The target is the anaerobic ribonucleoside-triphosphate reductase-activating protein from Clostridium, possibly just one domain of it, with this sequence: MGRKIKLIDTIRLIGYNPCSLNEGVGLREVCYIAECTHKCPGCQNEKYWYEEGDLYKIDEVVDKLTKNPITDITISGGDGLTVQYENTLELLKRLKEKCNKNIWLYTGYTWEQLFSLNKAEVLKYIDVIVDGRFEISERDVTLKFRGSSSQRIIDVKESLRENNVKEFKL

The starting design is a minibinder of 70 residues: MSEEQQIEEFRKLSRAQKIYVLENLFEMANFSPDSRVGRFAQKYGGGNFSRLTDAQLDQAFAYEMDALRQ

The two are predicted to dock like this:
């Protein structure tokens, strides 16, 4: 008996914010992907590292995130590129198929690690990535859209074009 | 981000986006007319955020941010 090819149709989320000014430029709806393997000391979301979240159909999430024409999208959470990478990738693909919204993604991986871990495919479907682990020794509450100076705000399309990390101009 | 930085980001929004933010704050306050955002809408807009001027929308958001500091 052969192995069934599993259709990716669901994703686990720990939260949703319909209205954020803190998680990317402009007005964002934020989807919080469950689980994180990074375990950064001092992380604001420490209590959610192990939280499995609730199960949703990806198409329902897509419909919700694309319904309002005046918002853009941020993918945050735990870290959608750790435990649920393939589900996050499928969500991003379907988002790009349905809308032209600007998409930001937060991850504890670095840009360079995405390539070495064979996870760079997600870069095709996002506009800005905030990469890098939160570092409590570099915490700075005055930073826009990131918690520590160890994180970078990266213009994905420019960085792919230049084959070099290019900081997103705020 | 500080409350001042959030106020700065709010001011950059379109009018439709500002109204959306304030309506979401009102929903989070369970549509209470006694909430800060509810009282502001009543005093200046007859209970309707879409009747506020752009300056009044900015003031409503700043007033709400001041409450969060306390």
């Amino acid at each position: 008996m052969g192995r069934k090819i599993k259709l990716i149709d669901t994703i686990r989320l720990i939260g949703y914010n319909p209205c954020s000014l803190n998680e990317g430029v402009g007005l964002r709806e934020v989807c919080y992907i469950a689980e994180c393997t990074h375990k950064c000391p001092g992380c604001q979301n420490e209590k959610y590292w192990y939280e499995e979240g609730d199960l949703y159909k990806i198409d329902e999430v897509v419909d919700k995130l694309t319904k309002n024409p005046i918002t853009d999208i941020t993918i945050s959470g735990g870290d959608g590129l750790t435990v649920q990478y393939e589900n996050t990738l499928e969500l991003l693909k379907r988002l790009k198929e349905k809308c032209n919204k600007n998409i930001w993604l937060y991850t504890g991986y670095t840009w360079e690690q995405l390539f070495s871990l064979n996870k760079a495919e997600v870069l095709k479907y996002i506009d800005v990535i905030v990469d890098g682990r939160f570092e409590i020794s570099e915490r700075d509450v005055t930073l826009k859209f990131r918690g520590s100076s160890s994180q970078r705000i990266i213009d994905v399309k420019e960085s792919l074009r230049e084959n070099n990390v290019k900081e997103f101009k705020l | 981000m500080s409350e001042e930085q959030q106020i700065e980001e709010f001011r950059k929004l379109s009018r439709a986006q500002k109204i959306y933010v304030l309506e979401n704050l009102f929903e989070m306050a369970n549509f209470s007319p006694d909430s800060r955002v509810g009282r502001f809408a009543q005093k200046y807009g007859g209970g309707n955020f879409s009747r506020l001027t752009d300056a009044q929308l900015d003031q409503a958001f700043a007033y709400e941010m001041d409450a969060l500091r306390q």

The site on the target is mostly loops. One side offers a largely nonpolar surface made of P18, C19, L21 and L27, with I70 and T71 alongside. The other is the loop from V141 to F145, which presents backbone groups, the positive charge of K144 and the ring of F145. The binder meets that loop with its N-terminus and first helix, and lays its second helix along the nonpolar surface. All structures and binding outcomes here come from computation, and none has been measured. Each round is compared with the baseline, the best design up to that point.

Round 1 changes E to I at position 64, in the binder's fourth helix, and is expected to enhance affinity. Neither side chain holds a contact with the target, but the second helix sits differently afterwards. Binder N24 and M28 now rest on target P18, and binder L25 on target C19, while binder L13 leaves target G26 and binder V21 leaves target C19. Replacing a charge with a nonpolar side chain may alter how the binder's helices pack together, and so how they meet the target. This design becomes the baseline.

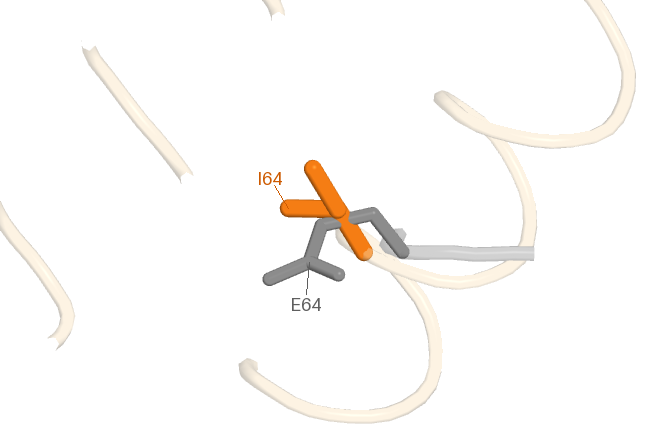
E to I at binder position 64, with the old side chain in gray and the new one in orange; target residues, blue in these close-ups, are too distant to appear here. Dashes in these pictures mark polar contacts in a single prediction; a bond that most other predictions lack is treated as absent in the text.

Round 2 changes Q to E at position 42, in the third helix, and computed binding stays about level. The residue makes no lasting contact with the target in either form, so the added negative charge has no evident partner there. The baseline stands.

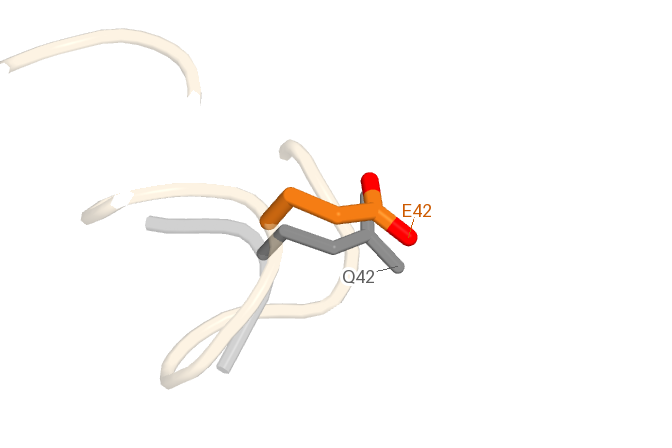
Q to E at binder position 42, with no target residue near enough to draw.

Round 3 makes two changes in the fourth helix, A to R at position 55 and F to H at position 61, and the pair scores about even with the baseline. Position 55 is clear of the target before and after. Binder F61 lies against target L21, and the smaller, more polar histidine gives up that contact. This suggests the contact is dispensable, although the arginine could be masking a loss. Neither change is kept.

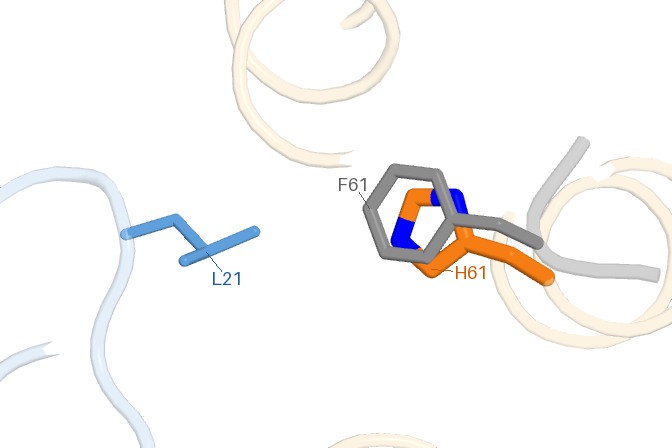
F to H at binder position 61, shown with target L21.

In round 4, F to M at position 10 in the first helix is predicted to leave binding much as it is. Methionine takes over the ring's contact with target L21. A leucine offers only a hydrocarbon surface, and either nonpolar partner seems able to cover it. The baseline retains F10.

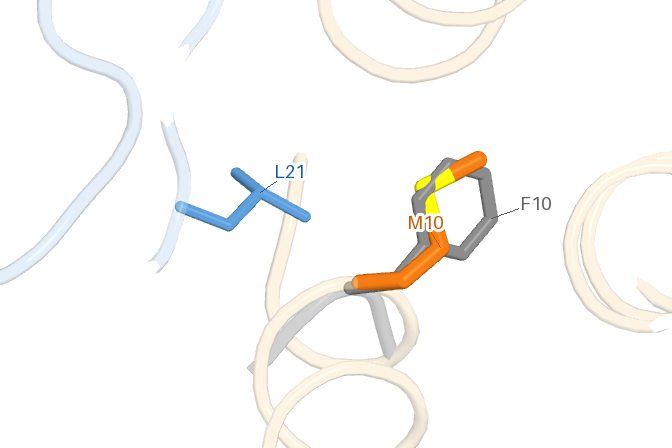
F to M at binder position 10, beside target L21.

Round 5 changes E to V at position 9, also in the first helix, with little effect on expected affinity. Binder E9 forms a salt bridge with target K144, whereas valine leans on target L21 instead. Binder L13 loses its own contact with that leucine, and binder K12 no longer sits close to the like charge of target K144. Losing an attraction and a repulsion together may roughly cancel out. The change is not carried forward.

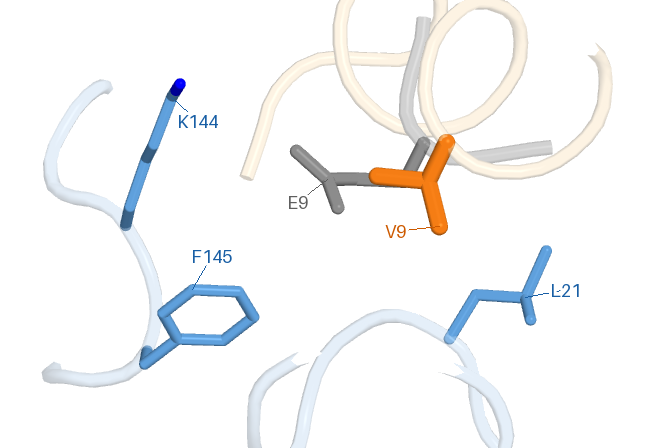
E to V at binder position 9, with target L21, K144 and F145.

Round 6 combines S to T at position 2 with A to N at position 29, and computed binding goes up. In the N-terminal loop, binder S2 only grazes target V141, while threonine, with its extra methyl group, settles against target T142. Binder M1 also gains a backbone-to-backbone hydrogen bond with target V141. Position 29, in the second helix, has no stable target contact either way. A better-seated N-terminus is a plausible explanation, but the two changes are never tested apart, so neither can take the credit. Both enter the baseline.

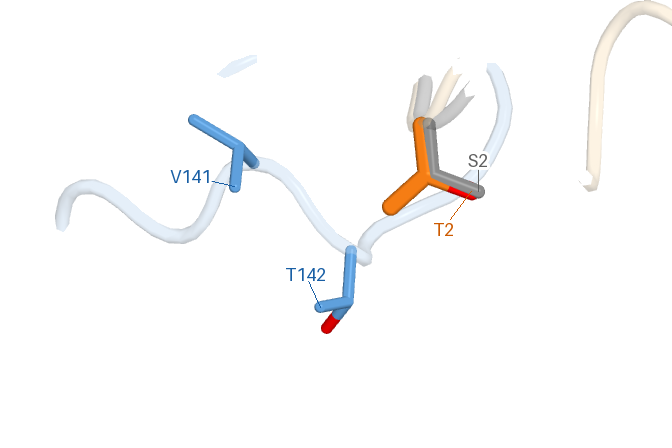
S to T at binder position 2, next to target V141 and T142.

Round 7 changes Y to D at position 20, in the second helix, and is predicted to diminish binding sharply. Binder Y20 spreads across target P18, C19, L27, I70 and T71 and hydrogen-bonds to the backbone of P18. Aspartate merely brushes target K67, and the binder adopts a different pose. A short, charged side chain presumably cannot replace a ring that both covers nonpolar surface and carries a hydroxyl out to the backbone. Y20 stays.

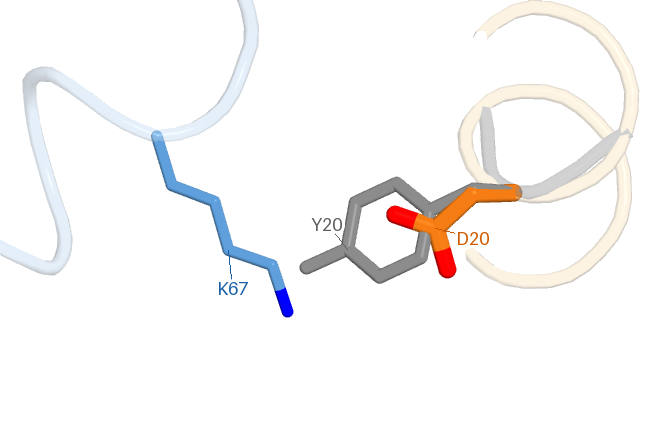
Y to D at binder position 20, with the old binder laid onto the new pose and target K67 drawn.

For round 8, A to R at position 16 in the second helix gives no appreciable shift in predicted binding. Alanine scarcely reaches target I70, and arginine is long enough to lie against it. There is evidently room for a flexible side chain, but the added contact brings no clear benefit. The baseline is unchanged.

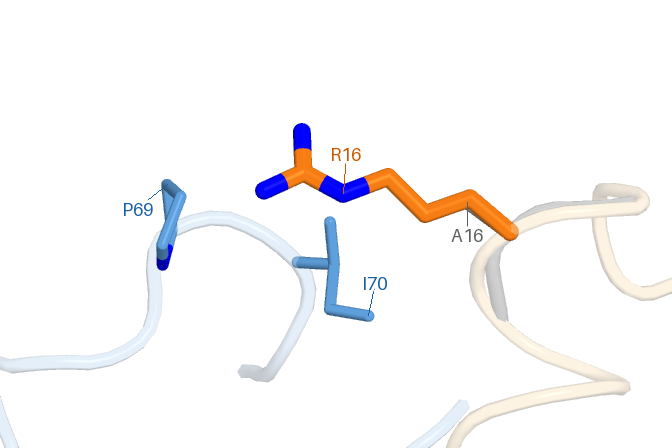
A to R at binder position 16, near target P69 and I70.

Round 9 changes M to I at position 1, and the result is expected to be a weaker binder. Binder M1 rests on target N22, K144 and F145. Isoleucine keeps the N22 contact and the backbone hydrogen bond to target V141 but loses K144 and F145. Binder E8 picks up a salt bridge with target K144, which is not enough to compensate. The shorter, branched side chain probably fits this spot less well than methionine, and it is dropped.

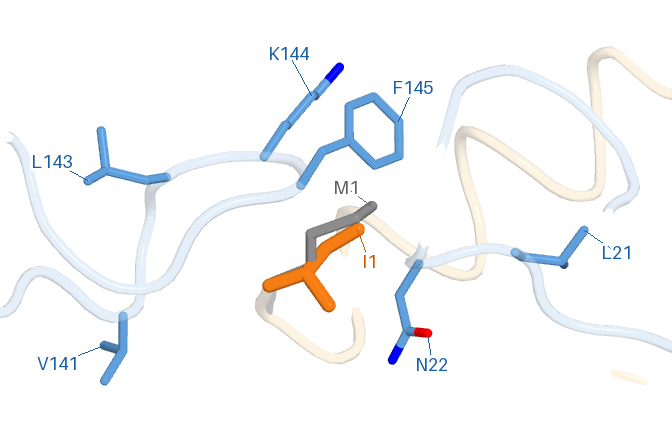
M to I at binder position 1, among target L21, N22, V141, L143, K144 and F145.

Round 10 changes M to F at position 1 and scores below the baseline. Phenylalanine preserves the contacts with target N22, K144 and F145 and the backbone bond to V141, and it adds a backbone hydrogen bond with target L143. The contacts do not explain the decline, though a rigid ring may adapt less well than a flexible chain. M1 remains.

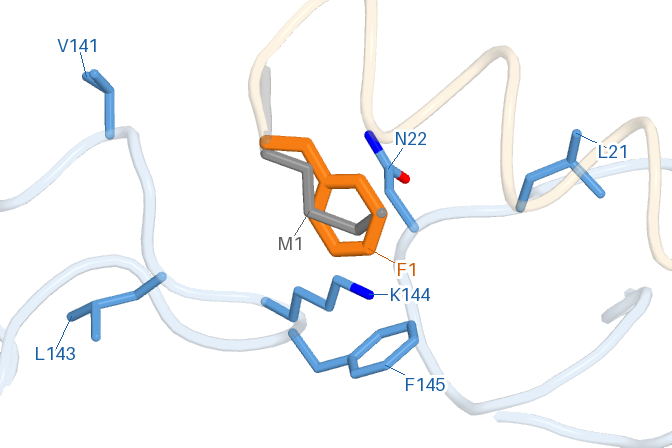
M to F at binder position 1, with target L21, N22, V141, L143, K144 and F145.

In round 11, L to W at position 13, in the loop between the first two helices, is expected to reduce affinity greatly. Binder L13 touches target L21, and tryptophan reaches both L21 and L27. Meanwhile binder F10 comes off target L21, binder M1 comes off target N22, and binder K12 moves away from target K144. The bulky indole appears to make its contact by displacing the first helix and N-terminus. The baseline keeps leucine.

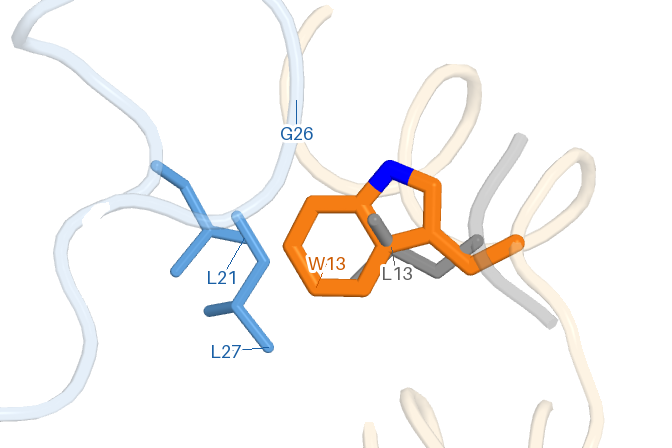
L to W at binder position 13, facing target L21, G26 and L27.

Round 12 changes V to F at position 21, in the second helix, and computed binding goes down steeply. Binder V21 sits on target L27, and phenylalanine extends to target C19 and I70 as well. However, binder Y20 loses its packing against target P18, and binder M1 loses target N22. The ring likely crowds a surface that the neighbouring tyrosine already occupies, so touching more of the target does not mean fitting it better. V21 is retained.

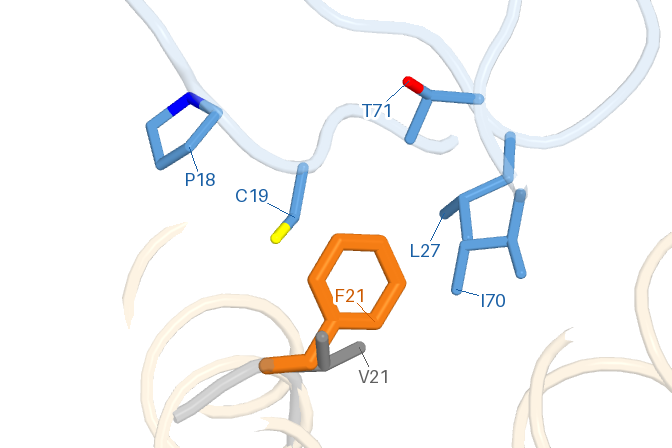
V to F at binder position 21, with the old binder laid onto the new pose and target P18, C19, L27, I70 and T71 drawn.

Round 13 pairs M to V at position 28 with F to W at position 61, and is predicted to diminish binding. On the second helix, binder M28 reaches target P18, which the shorter valine does not. Tryptophan at position 61 continues to lie against target L21. The lost proline contact is the visible difference, but the larger ring could also contribute, and this round cannot separate them. Both changes are set aside.

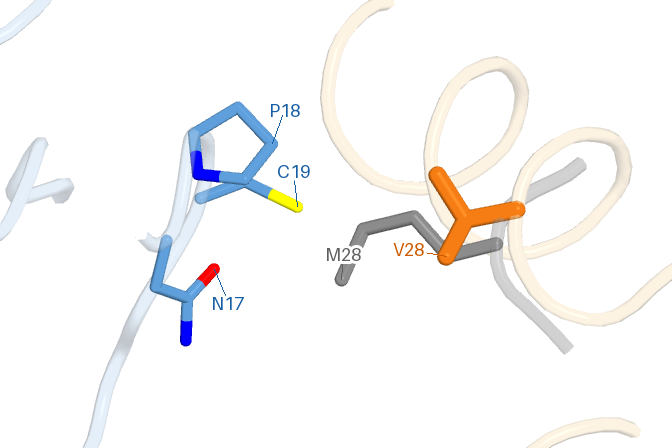
M to V at binder position 28, near target N17, P18 and C19.

Round 14 changes Q to E at position 17, in the second helix, and scores far below the baseline. Binder Q17 lies on target L27 and I70 and hydrogen-bonds to the backbone of I70. Glutamate holds no contact at all, and the pose shifts. The two side chains are nearly the same shape, so chemistry is the likely cause. Glutamine's amide can donate a hydrogen bond, while a carboxylate cannot and is costly to bury against nonpolar residues. Q17 stays.

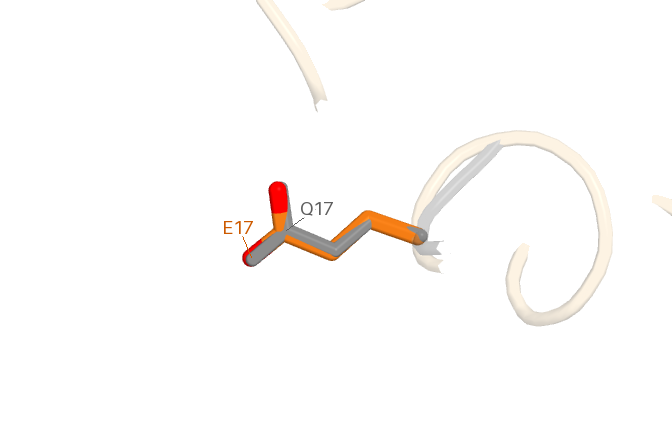
Q to E at binder position 17, with the old binder laid onto the new pose and no target residue close enough to draw.

Round 15 changes M to E at position 1 and A to W at position 16, giving what is expected to be a much weaker binder. Like isoleucine before it, glutamate keeps target N22 and the backbone bond to V141 but lets go of K144 and F145, and binder E8 again pairs with target K144. Tryptophan, despite its size, only skims target I70, as alanine does. The loss at the N-terminus agrees with the earlier rounds, though the tryptophan may share the blame. Neither is adopted.

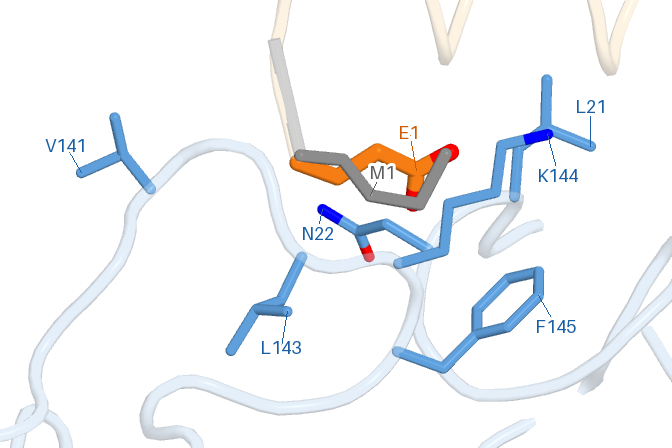
M to E at binder position 1, with target L21, N22, V141, L143, K144 and F145.

In round 16, Q to G at position 5 and Q to L at position 17 together are expected to reduce affinity severely. The model can no longer place the binder with confidence, so there are no new contacts to read. In the baseline, binder Q5 hydrogen-bonds to the backbone of target T142 and rests on K144, while binder Q17 bonds to the backbone of target I70. Neither new side chain can make such a bond, and glycine may also loosen the first helix. The share of each change is unknown, and both glutamines remain.

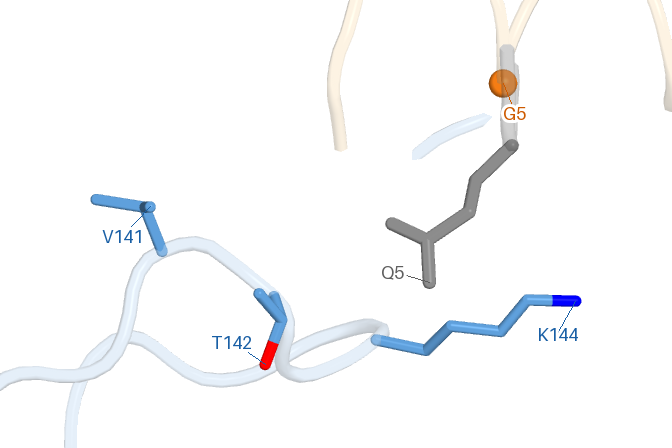
Q to G at binder position 5, beside target V141, T142 and K144.

Round 17 changes A to D at position 16 and Y to R at position 20, and computed binding goes down a long way. Here too the model finds no reliable placement. The pair removes the tyrosine's broad contact and backbone hydrogen bond, and puts charges beside a mainly nonpolar surface. Round 7 suggests that losing the tyrosine could be enough, but the aspartate near target I70 is untested alone. The baseline holds.

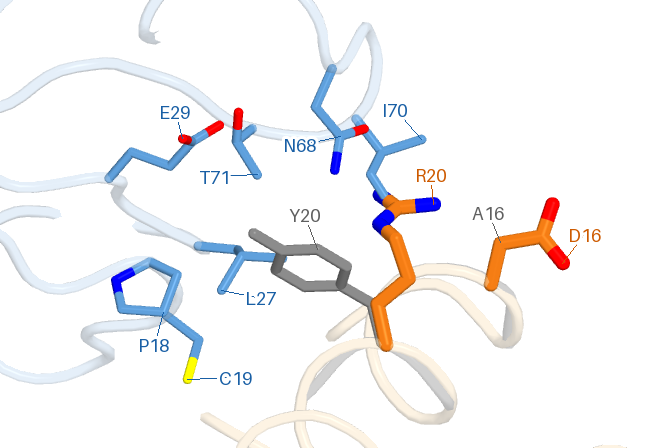
Y to R at binder position 20 and A to D at position 16, laid onto the earlier design's pose, with target P18, C19, L27, E29, N68, I70 and T71.

Round 18 changes M to H at position 28 and is predicted to diminish binding substantially. Histidine still touches target P18, as methionine does, but the binder takes a different pose. Together with the valine in round 13, this suggests that the position benefits from a long, pliable, nonpolar side chain, and that contact with the proline is not sufficient in itself. M28 is kept.

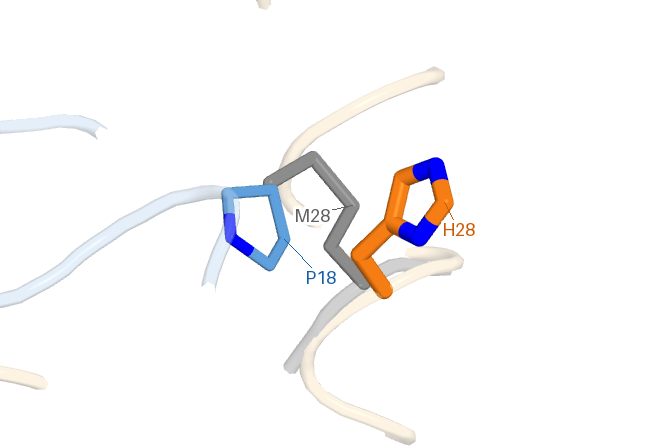
M to H at binder position 28, with the old binder laid onto the new pose and target P18 drawn.

Round 19 changes M to L at position 1 and scores well below the baseline, by a large margin. Leucine maintains the contacts with target N22, K144 and F145, but the backbone hydrogen bond to target V141 disappears and binder T2 lifts off target T142. Binder Q6 gains packing and a hydrogen bond with target N22, without making up the difference. Even this conservative swap seems to unseat the N-terminus, perhaps because leucine branches where methionine does not. The change is discarded.

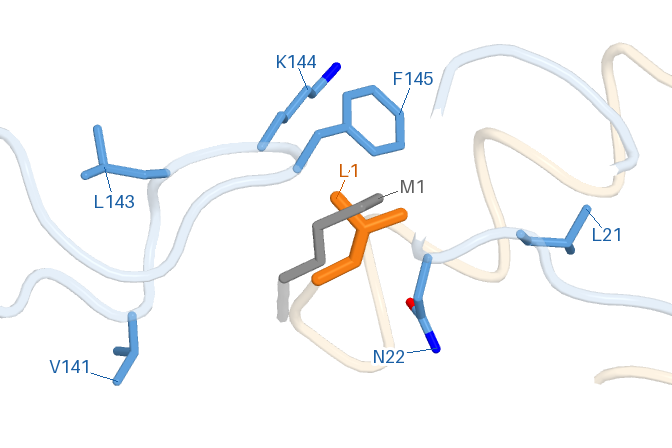
M to L at binder position 1, among target L21, N22, V141, L143, K144 and F145.

The best design overall is the one from round 6, carrying E to I at position 64, S to T at position 2 and A to N at position 29. It is expected to be a stronger binder than the starting design, and its interface is modelled with confidence. Its sequence is: MTEEQQIEEFRKLSRAQKIYVLENLFEMNNFSPDSRVGRFAQKYGGGNFSRLTDAQLDQAFAYIMDALRQ

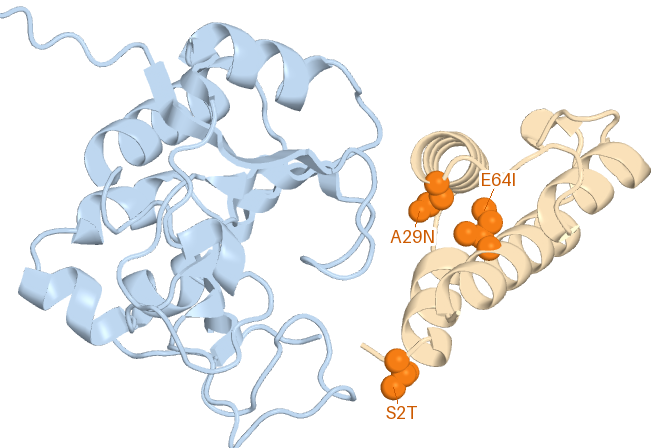
The whole final complex, with the target in pale blue, the binder in pale orange and the side chains that differ from the start as orange spheres.

The predictions favor a binder that holds both sides of this site. Against the target's nonpolar surface, they call for tyrosine at binder position 20, covering the area and bonding to the backbone of target P18, and a neutral amide at position 17 for the backbone of target I70. Around these they favor modest nonpolar side chains, leucine at 13 and valine at 21, with methionine at 28 reaching target P18. Against the target's V141 to F145 loop, they prefer methionine at binder position 1 to every alternative tried. The best design supports it with threonine at 2 and glutamine at 5, although neither is tested alone.

The models allow more freedom at binder positions 9, 10 and 42, and accept arginine at 16. They also favor isoleucine over glutamate at 64, a reminder that a residue away from the target can shape the interface. What they argue against is a negative charge at 17 or 20, a large ring at 13 or 21, histidine at 28, and a branched or aromatic side chain at position 1. On this target, added contacts are not predicted to help when they displace the ones already in place.